The binder covers a largely nonpolar surface of a DUF2946 family protein from Rhodocyclaceae, made up of two short helices, several strands and neighbouring loops. It is a 74-residue minibinder, with two helices and their connecting loop facing the target.

Target sequence: MDPSVVAAMAKWPNVPDCRGWLSLDRRGQWRLQGSPVRHGGLAEFIGRNYDCDGSGAWFMQNGPQRVWVELAAAPWVLHLGESGLMTHTGLAAGAPRAAWLVDGESLCLMCGCGLGLVDDRDLPTLFEHIRRPDGSAPGDDLDREALLEFDWHEVRLPLQRCSDAELPAIGGFRRSP

Starting binder sequence: SRREALEEALDDYFEYYRNTVNAIRAASPGDDQDPLVMEFLVEPFLIVARHFAEKYGLYSEELLEEMRRRAEAV

Backbone model:
Amino acid sequence: MDPSVVAAMAKWPNVPDCRGWLSLDRRGQWRLQGSPVRHGGLAEFIGRNYDCDGSGAWFMQNGPQRVWVELAAAPWVLHLGESGLMTHTGLAAGAPRAAWLVDGESLCLMCGCGLGLVDDRDLPTLFEHIRRPDGSAPGDDLDREALLEFDWHEVRLPLQRCSDAELPAIGGFRRSP
Amino acid sequence: SRREALEEALDDYFEYYRNTVNAIRAASPGDDQDPLVMEFLVEPFLIVARHFAEKYGLYSEELLEEMRRRAEAV
Repeated sequence: MDPSVVAAMAKWPNVPDCRGWLSLDRRGQWRLQGSPVRHGGLAEFIGRNYDCDGSGAWFMQNGPQRVWVELAAAPWVLHLGESGLMTHTGLAAGAPRAAWLVDGESLCLMCGCGLGLVDDRDLPTLFEHIRRPDGSAPGDDLDREALLEFDWHEVRLPLQRCSDAELPAIGGFRRSP
Repeated sequence: SRREALEEALDDYFEYYRNTVNAIRAASPGDDQDPLVMEFLVEPFLIVARHFAEKYGLYSEELLEEMRRRAEAV
């Protein structure tokens, strides 16, 4: 959170929120009523001021004004970077502590920052890290495997299964604040 | 006067808005020509400007349109 934003909140404590304006899609793209934010400085501003409240609702703090975020899936989207997994806001995600195969086709990881959806463009690479407990590669249809692990950089996690609809309860967040 | 008080509050908040827009542009100067990006901040600004005008009992469409023009000119 920028220091100037903190000062503005103290100066103007009762301004109306902005809703239905900002969203985060499944590839980590910020969107203004559906239109992608392509300006790097604006994306950085949003990401620096992105936070959640105690109810699991996520927002961008625009000075004294909360701009609530509609989440397509999860509060974080993860991309594969040069040195590991990165959030859509450019932060290192840290070591995952739990992993879910979502609807048999997507991957969510619980990281230090919170629950993150892996960008579908990185799934071919990340799925190579799904293993049977004996270390062997699974068959082509992951839904037919009884027991799988996610084996990532010396971290071995049970690969749990869930539906997309379960993600808010799993991650403790609300998609529409 | 309440009009003078409103104008001071709006000018103060507009200064914060302008500094924010300028900092965003400075962080990515190659991208500063995209008017859609700056529209990202204009409508949230107008929500607050309207709030101040209503709080002082001086809301008018003319005032809000003037504030829109100021915000868009940044």

All structures and binding effects here are computed predictions, not measurements. Each variant makes its substitutions in the binder, starting from the best design so far, and is compared with that design.

Problem. How would Thr20Asp change the binder's engagement with the target?

Solution. Predicted engagement weakens. In the first helix, Thr20 rests against the target's Phe45, whereas aspartate only grazes Phe45 and Asn62. A carboxylate probably suits this aromatic neighbour less well than threonine's methyl group.

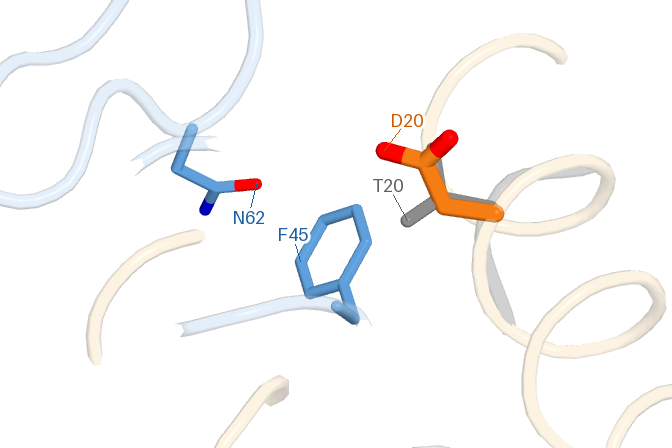
Thr20Asp beside the target's Phe45 and Asn62, with the old side chain gray, the new one orange and target residues blue. Here and below, any dashes link polar atoms that lie close in one sampled model; the discussion ignores those that don't recur across predictions.

Problem. Is it true that Ser28Asn would leave binding unaffected?

Solution. No, predicted binding drops. This loop residue shifts from the target's Gly40 to Gly41, and contacts with the target's Ile46 and Cys18 disappear elsewhere. The larger amide may fit poorly so near the target's backbone.

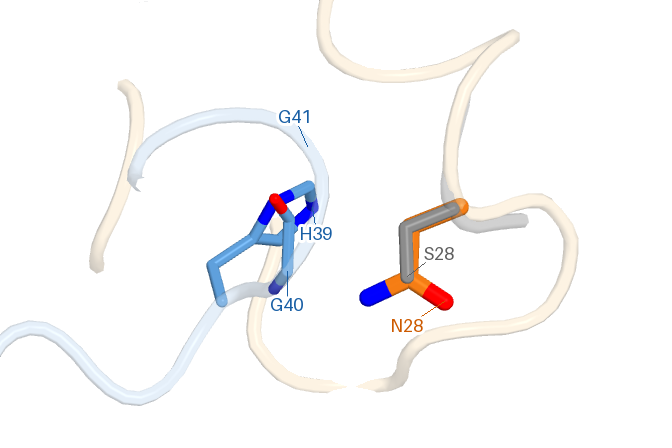
Ser28Asn with the target's His39, Gly40 and Gly41.

Problem. If we swap in Ile24Tyr, does the binder hold on any differently?

Solution. Yes, it is predicted to hold far less well. Ile24, in the first helix, nestles against the target's Gly41, Leu42 and Phase-neighbouring Phe45. Tyrosine gives up Gly41, and the binder's Thr20 and Ser28 lose their packing too, suggesting that the ring pushes the surfaces apart.

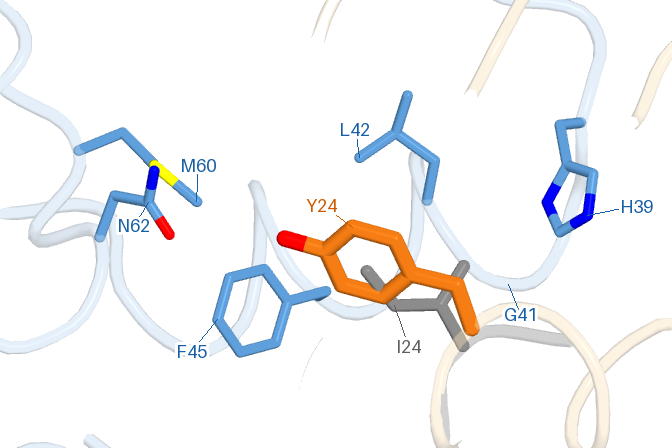
Ile24Tyr near the target's Gly41, Leu42 and Phe45.

Problem. How would Ala27Gly with His51Tyr change engagement?

Solution. Modelled engagement weakens. In the second helix, tyrosine keeps histidine's contact with the target's Pro16, adds Val15 and hydrogen-bonds to the Asn14 backbone. Position 27 hardly meets the target either way, but glycine may destabilize the first helix and outweigh those gains. Neither substitution is tested alone.

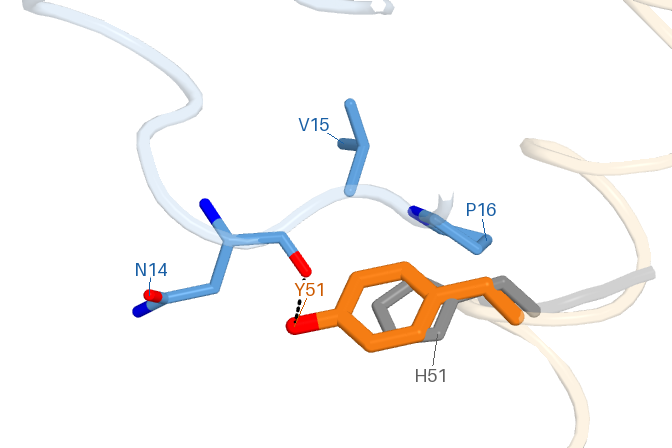
His51Tyr with the target's Asn14, Val15 and Pro16.

Problem. Is it true that Glu39Gln would leave binding unaffected?

Solution. Yes, predicted binding is essentially unchanged, so the starting design stays. Both side chains merely brush the target's Trp21 from the second helix, so this charge seems to matter little.

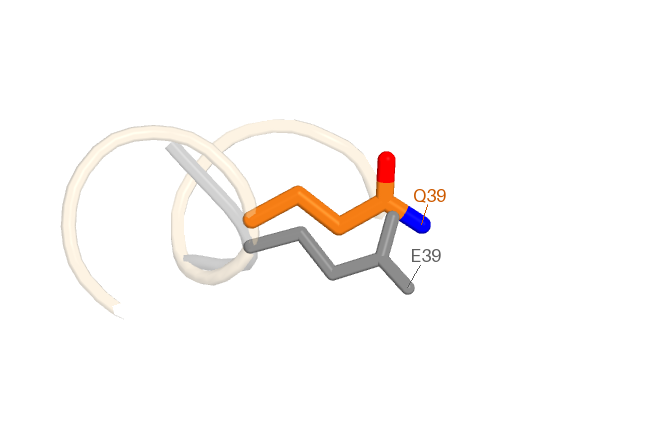
Glu39Gln, with no target residue close enough to draw.

Problem. With Ile24Gln and Glu39Asp, does the binder hold on any differently?

Solution. Yes, its predicted hold is much weaker. Glutamine retains the target's Phe45 but loses Gly41 and Leu42, while Asp39 stays peripheral. Putting a polar amide on a nonpolar patch is the likelier cause, though the pairing prevents certainty.

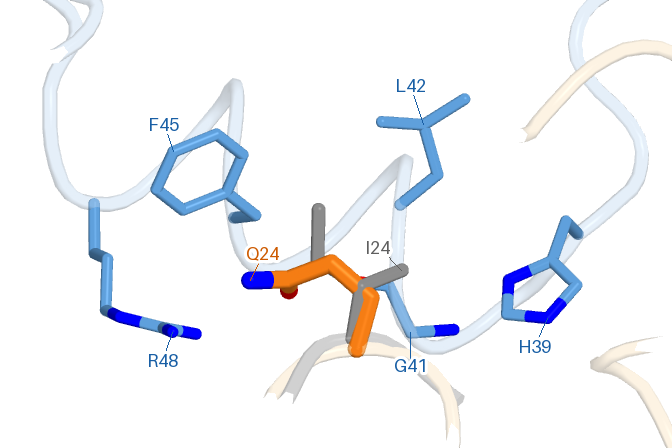
Ile24Gln near the target's Gly41, Leu42 and Phe45.

Problem. How would Glu8Ala with Glu39Ala change engagement?

Solution. Predicted engagement strengthens, and both substitutions are carried forward. The contacts do not explain why: neither alanine touches the target steadily, and the binder's loop even loses interactions with the target's Gly40. Alanine's preference for helices, or the reduced negative charge, may help.

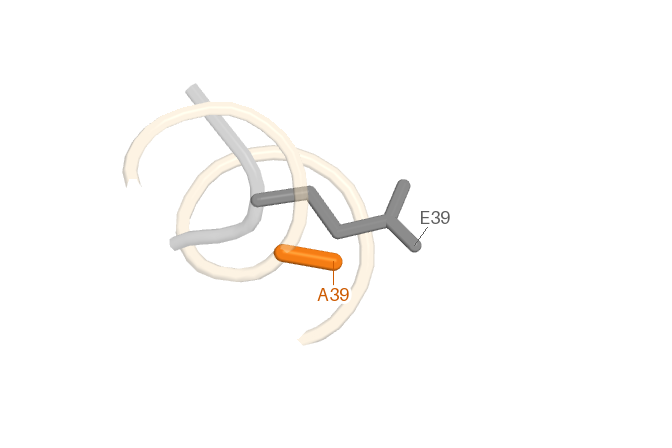
Glu39Ala, with no target residue near enough to be shown.

Problem. Is it true that Arg25Gln with Ala27Pro would leave binding unaffected?

Solution. No, computed binding drops sharply. Both positions, late in the first helix, have marginal contact at most. Proline cannot donate a helical hydrogen bond and may distort this region. Farther away, the binder's Phe40 loses its backbone hydrogen bond to the target's Trp21.

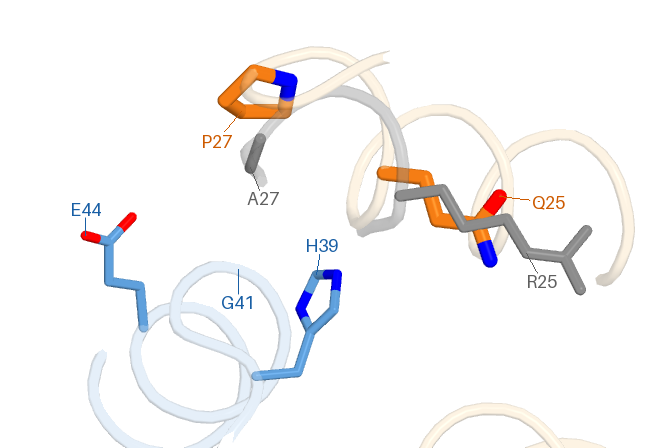
Ala27Pro and Arg25Gln near the target's His39, Gly41 and Glu44.

Problem. If we swap in Ser28Asp and Met38Glu, is the hold any different?

Solution. Yes, the predicted hold loosens. Ser28 now hydrogen-bonds to the target's Gly41 backbone; aspartate bonds to Gly40 instead and leans on His39. Position 38 has no steady target contact in either form. The contacts give no clear explanation, though both replacements tried at position 28 are larger than serine.

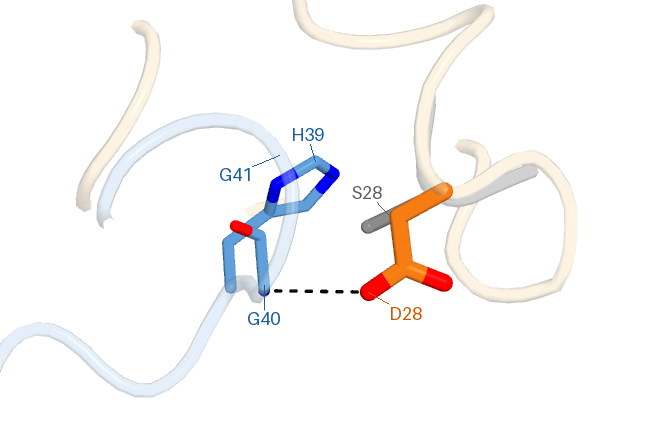
Ser28Asp with the target's His39, Gly40 and Gly41.

Problem. How would Glu43Phe with Ile47His change engagement?

Solution. Engagement is predicted to weaken. In the second helix, phenylalanine lies against the target's Trp21, as glutamate did. Histidine keeps Pro16 but trades Cys18 for a hydrogen bond to Gln65. Despite new contacts elsewhere, the binder's backbone loses hydrogen bonds to the target's Trp21 and Gln65, so the two rings may unseat this helix.

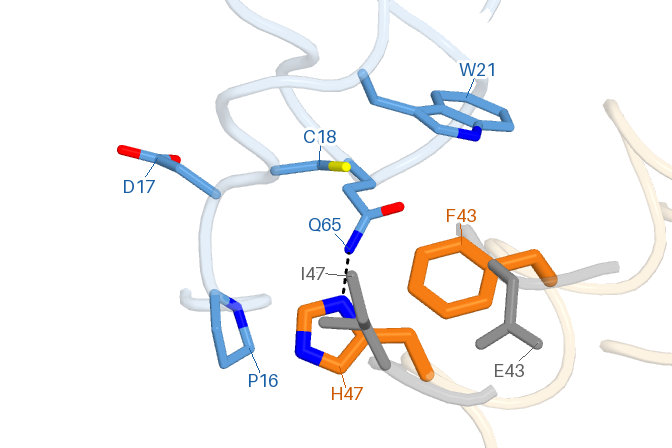
Ile47His and Glu43Phe with the target's Pro16, Cys18, Trp21 and Gln65.

Problem. Is it true that Ala9Glu with Tyr13Trp would leave binding unaffected?

Solution. No, predicted binding rises, and both join the best design so far. From the first helix, Glu9 forms a new hydrogen bond to the target's Trp12, while Trp13 covers the target's Trp12 and Pro64, as tyrosine did. The binder's Phe52 also gains the target's Val15. The hydrogen bond, the broader ring or both could be responsible.

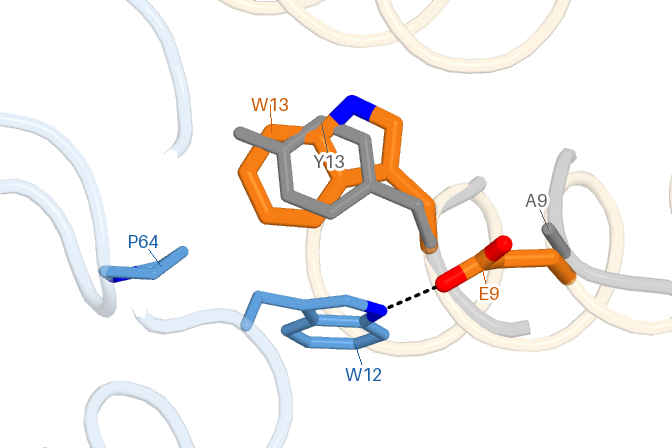
Tyr13Trp and Ala9Glu with the target's Trp12 and Pro64.

Problem. With Phe40Trp and Phe52Asp, does the binder hold on any differently?

Solution. Yes, the modelled hold is far weaker. Phe40, in the second helix, fills a pocket formed by the target's Trp21, Leu22, Leu32, Leu42, Ile46 and Met60. Tryptophan, apparently too large, reaches only Leu32, Val37 and Leu42. Asp52 abandons the target's Trp12 and Val15, and the binder's Glu9 loses its hydrogen bond. Either substitution could be costly.

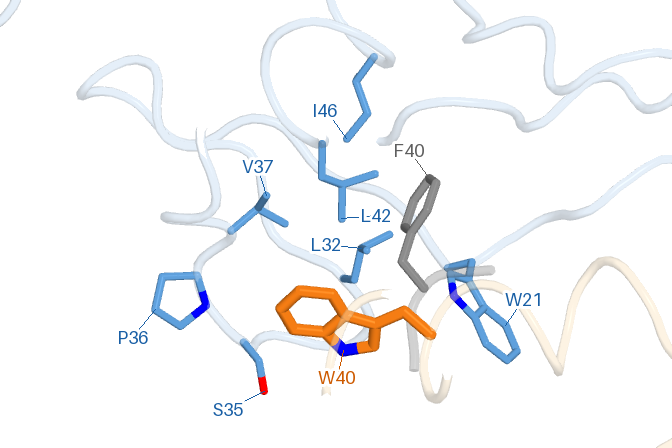
Phe40Trp among the target's Trp21, Leu32, Val37 and Leu42.

Problem. How would Asp12Glu change engagement?

Solution. Predicted engagement stays about the same, and aspartate is retained. From the first helix, either acid forms a salt bridge with the target's Lys11 and touches its Trp12, so the extra length seems immaterial.

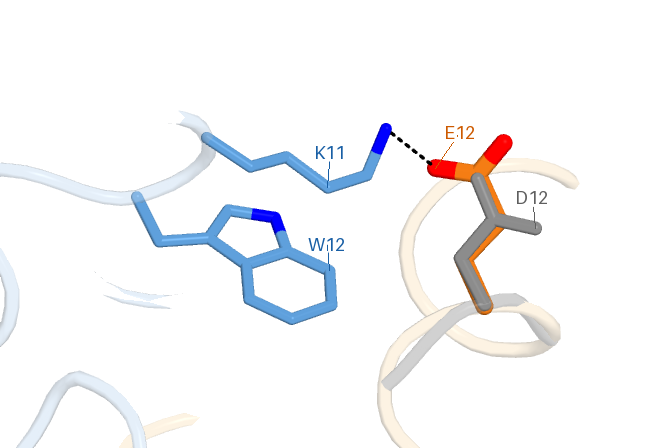
Asp12Glu with the target's Lys11 and Trp12.

Problem. Is it true that Glu9Met with Tyr16Thr would leave binding unaffected?

Solution. No, predicted binding falls steeply. Methionine touches the target's Trp12 but lacks glutamate's hydrogen bond. In the same helix, Tyr16 spans the target's Ala8, Trp12 and Gly63, whereas threonine reaches only Trp12. Both losses plausibly contribute.

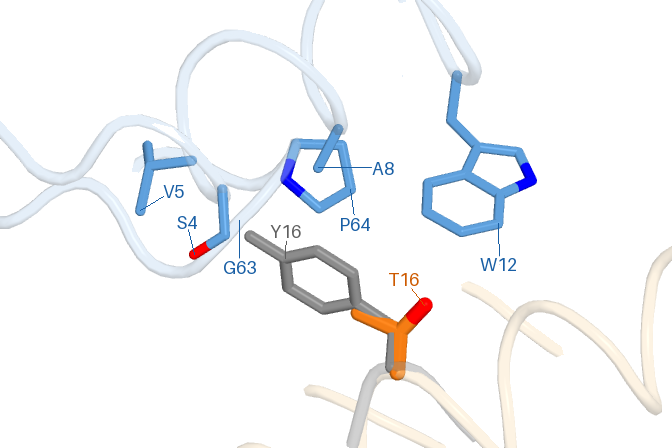
Tyr16Thr near the target's Ala8, Trp12 and Gly63.

Problem. If we swap in Leu36Ala and Phe52Ala, is the hold any different?

Solution. Yes, it is expected to be much weaker. These substitutions trim both ends of the second helix's contact face: position 36 loses the target's Val37, and position 52 loses Trp12 and Val15. The binder's Glu9 again loses its hydrogen bond, hinting that Phe52 supports the arrangement around the target's Trp12.

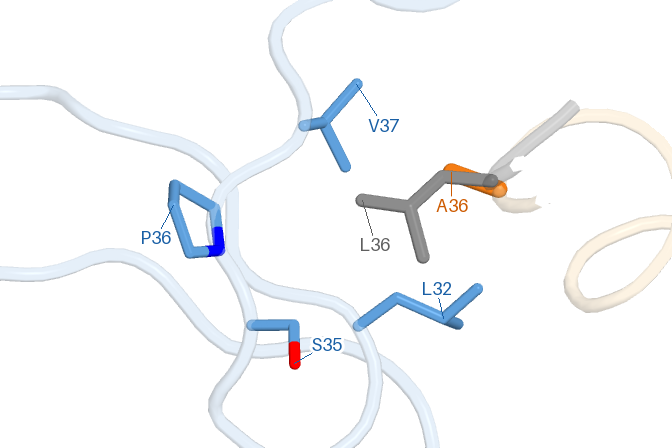
Leu36Ala near the target's Leu32, Ser35, Pro36 and Val37.

Problem. How would Pro44Ala change engagement?

Solution. Predicted engagement strengthens, and the substitution is kept. Alanine loses proline's contact with the target's Trp21 but preserves the backbone hydrogen bond to Gln65. The binder's Phe40 gains the target's Val67 while giving up Leu22, Leu42 and its hydrogen bond to Trp21. Contacts alone do not explain the gain; removing proline may relax the second helix.

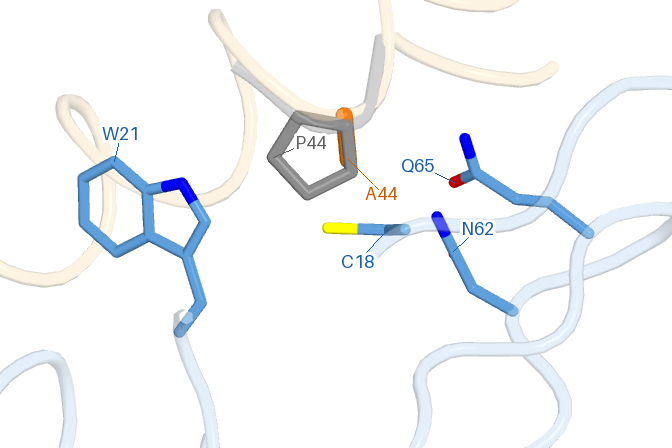
Pro44Ala with the target's Cys18, Trp21, Asn62 and Gln65.

The best design overall carries Glu8Ala, Ala9Glu, Tyr13Trp, Glu39Ala and Pro44Ala. It is predicted to bind far better than the starting design, with a confidently modelled interface.

Final binder sequence: SRREALEAELDDWFEYYRNTVNAIRAASPGDDQDPLVMAFLVEAFLIVARHFAEKYGLYSEELLEEMRRRAEAV

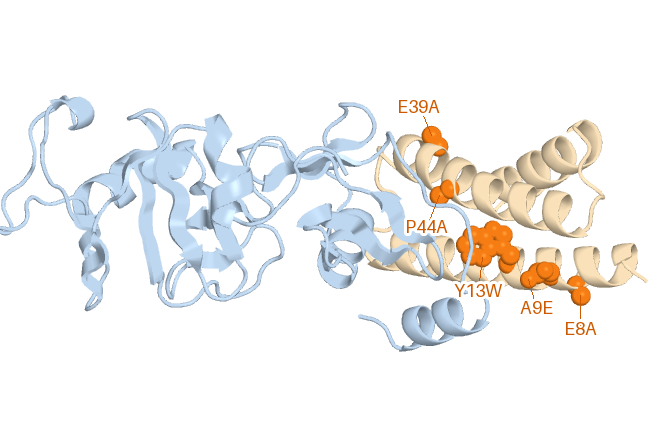
The final complex, with the target pale blue, the binder pale orange and side chains that differ from the start as orange spheres.

For this target, the predictions favor closely fitted nonpolar side chains with polar partners at the edges. Around the target's Trp12, they favor aromatic rings at binder positions 13, 16 and 52, glutamate at 9, and either acid at 12 to meet the target's Lys11. The patch around the target's Leu42 and Phase-facing Phe45 suits the binder's Thr20 and Ile24, with a small serine at 28. Along the binder's second helix, they favor Leu36, Phe40 in the pocket, Ala44, and Ile47 against the target's Pro16 and Cys18.

They argue against charge at binder position 20, a bulky ring or polar amide at 24, and larger residues at 28. Because the evidence comes from paired substitutions, the warnings against enlarging Phe40, shrinking Tyr16, Leu36 or Phe52, and placing glycine or proline at 27 are less certain. Helix-friendly residues appear worthwhile even where they add no contact.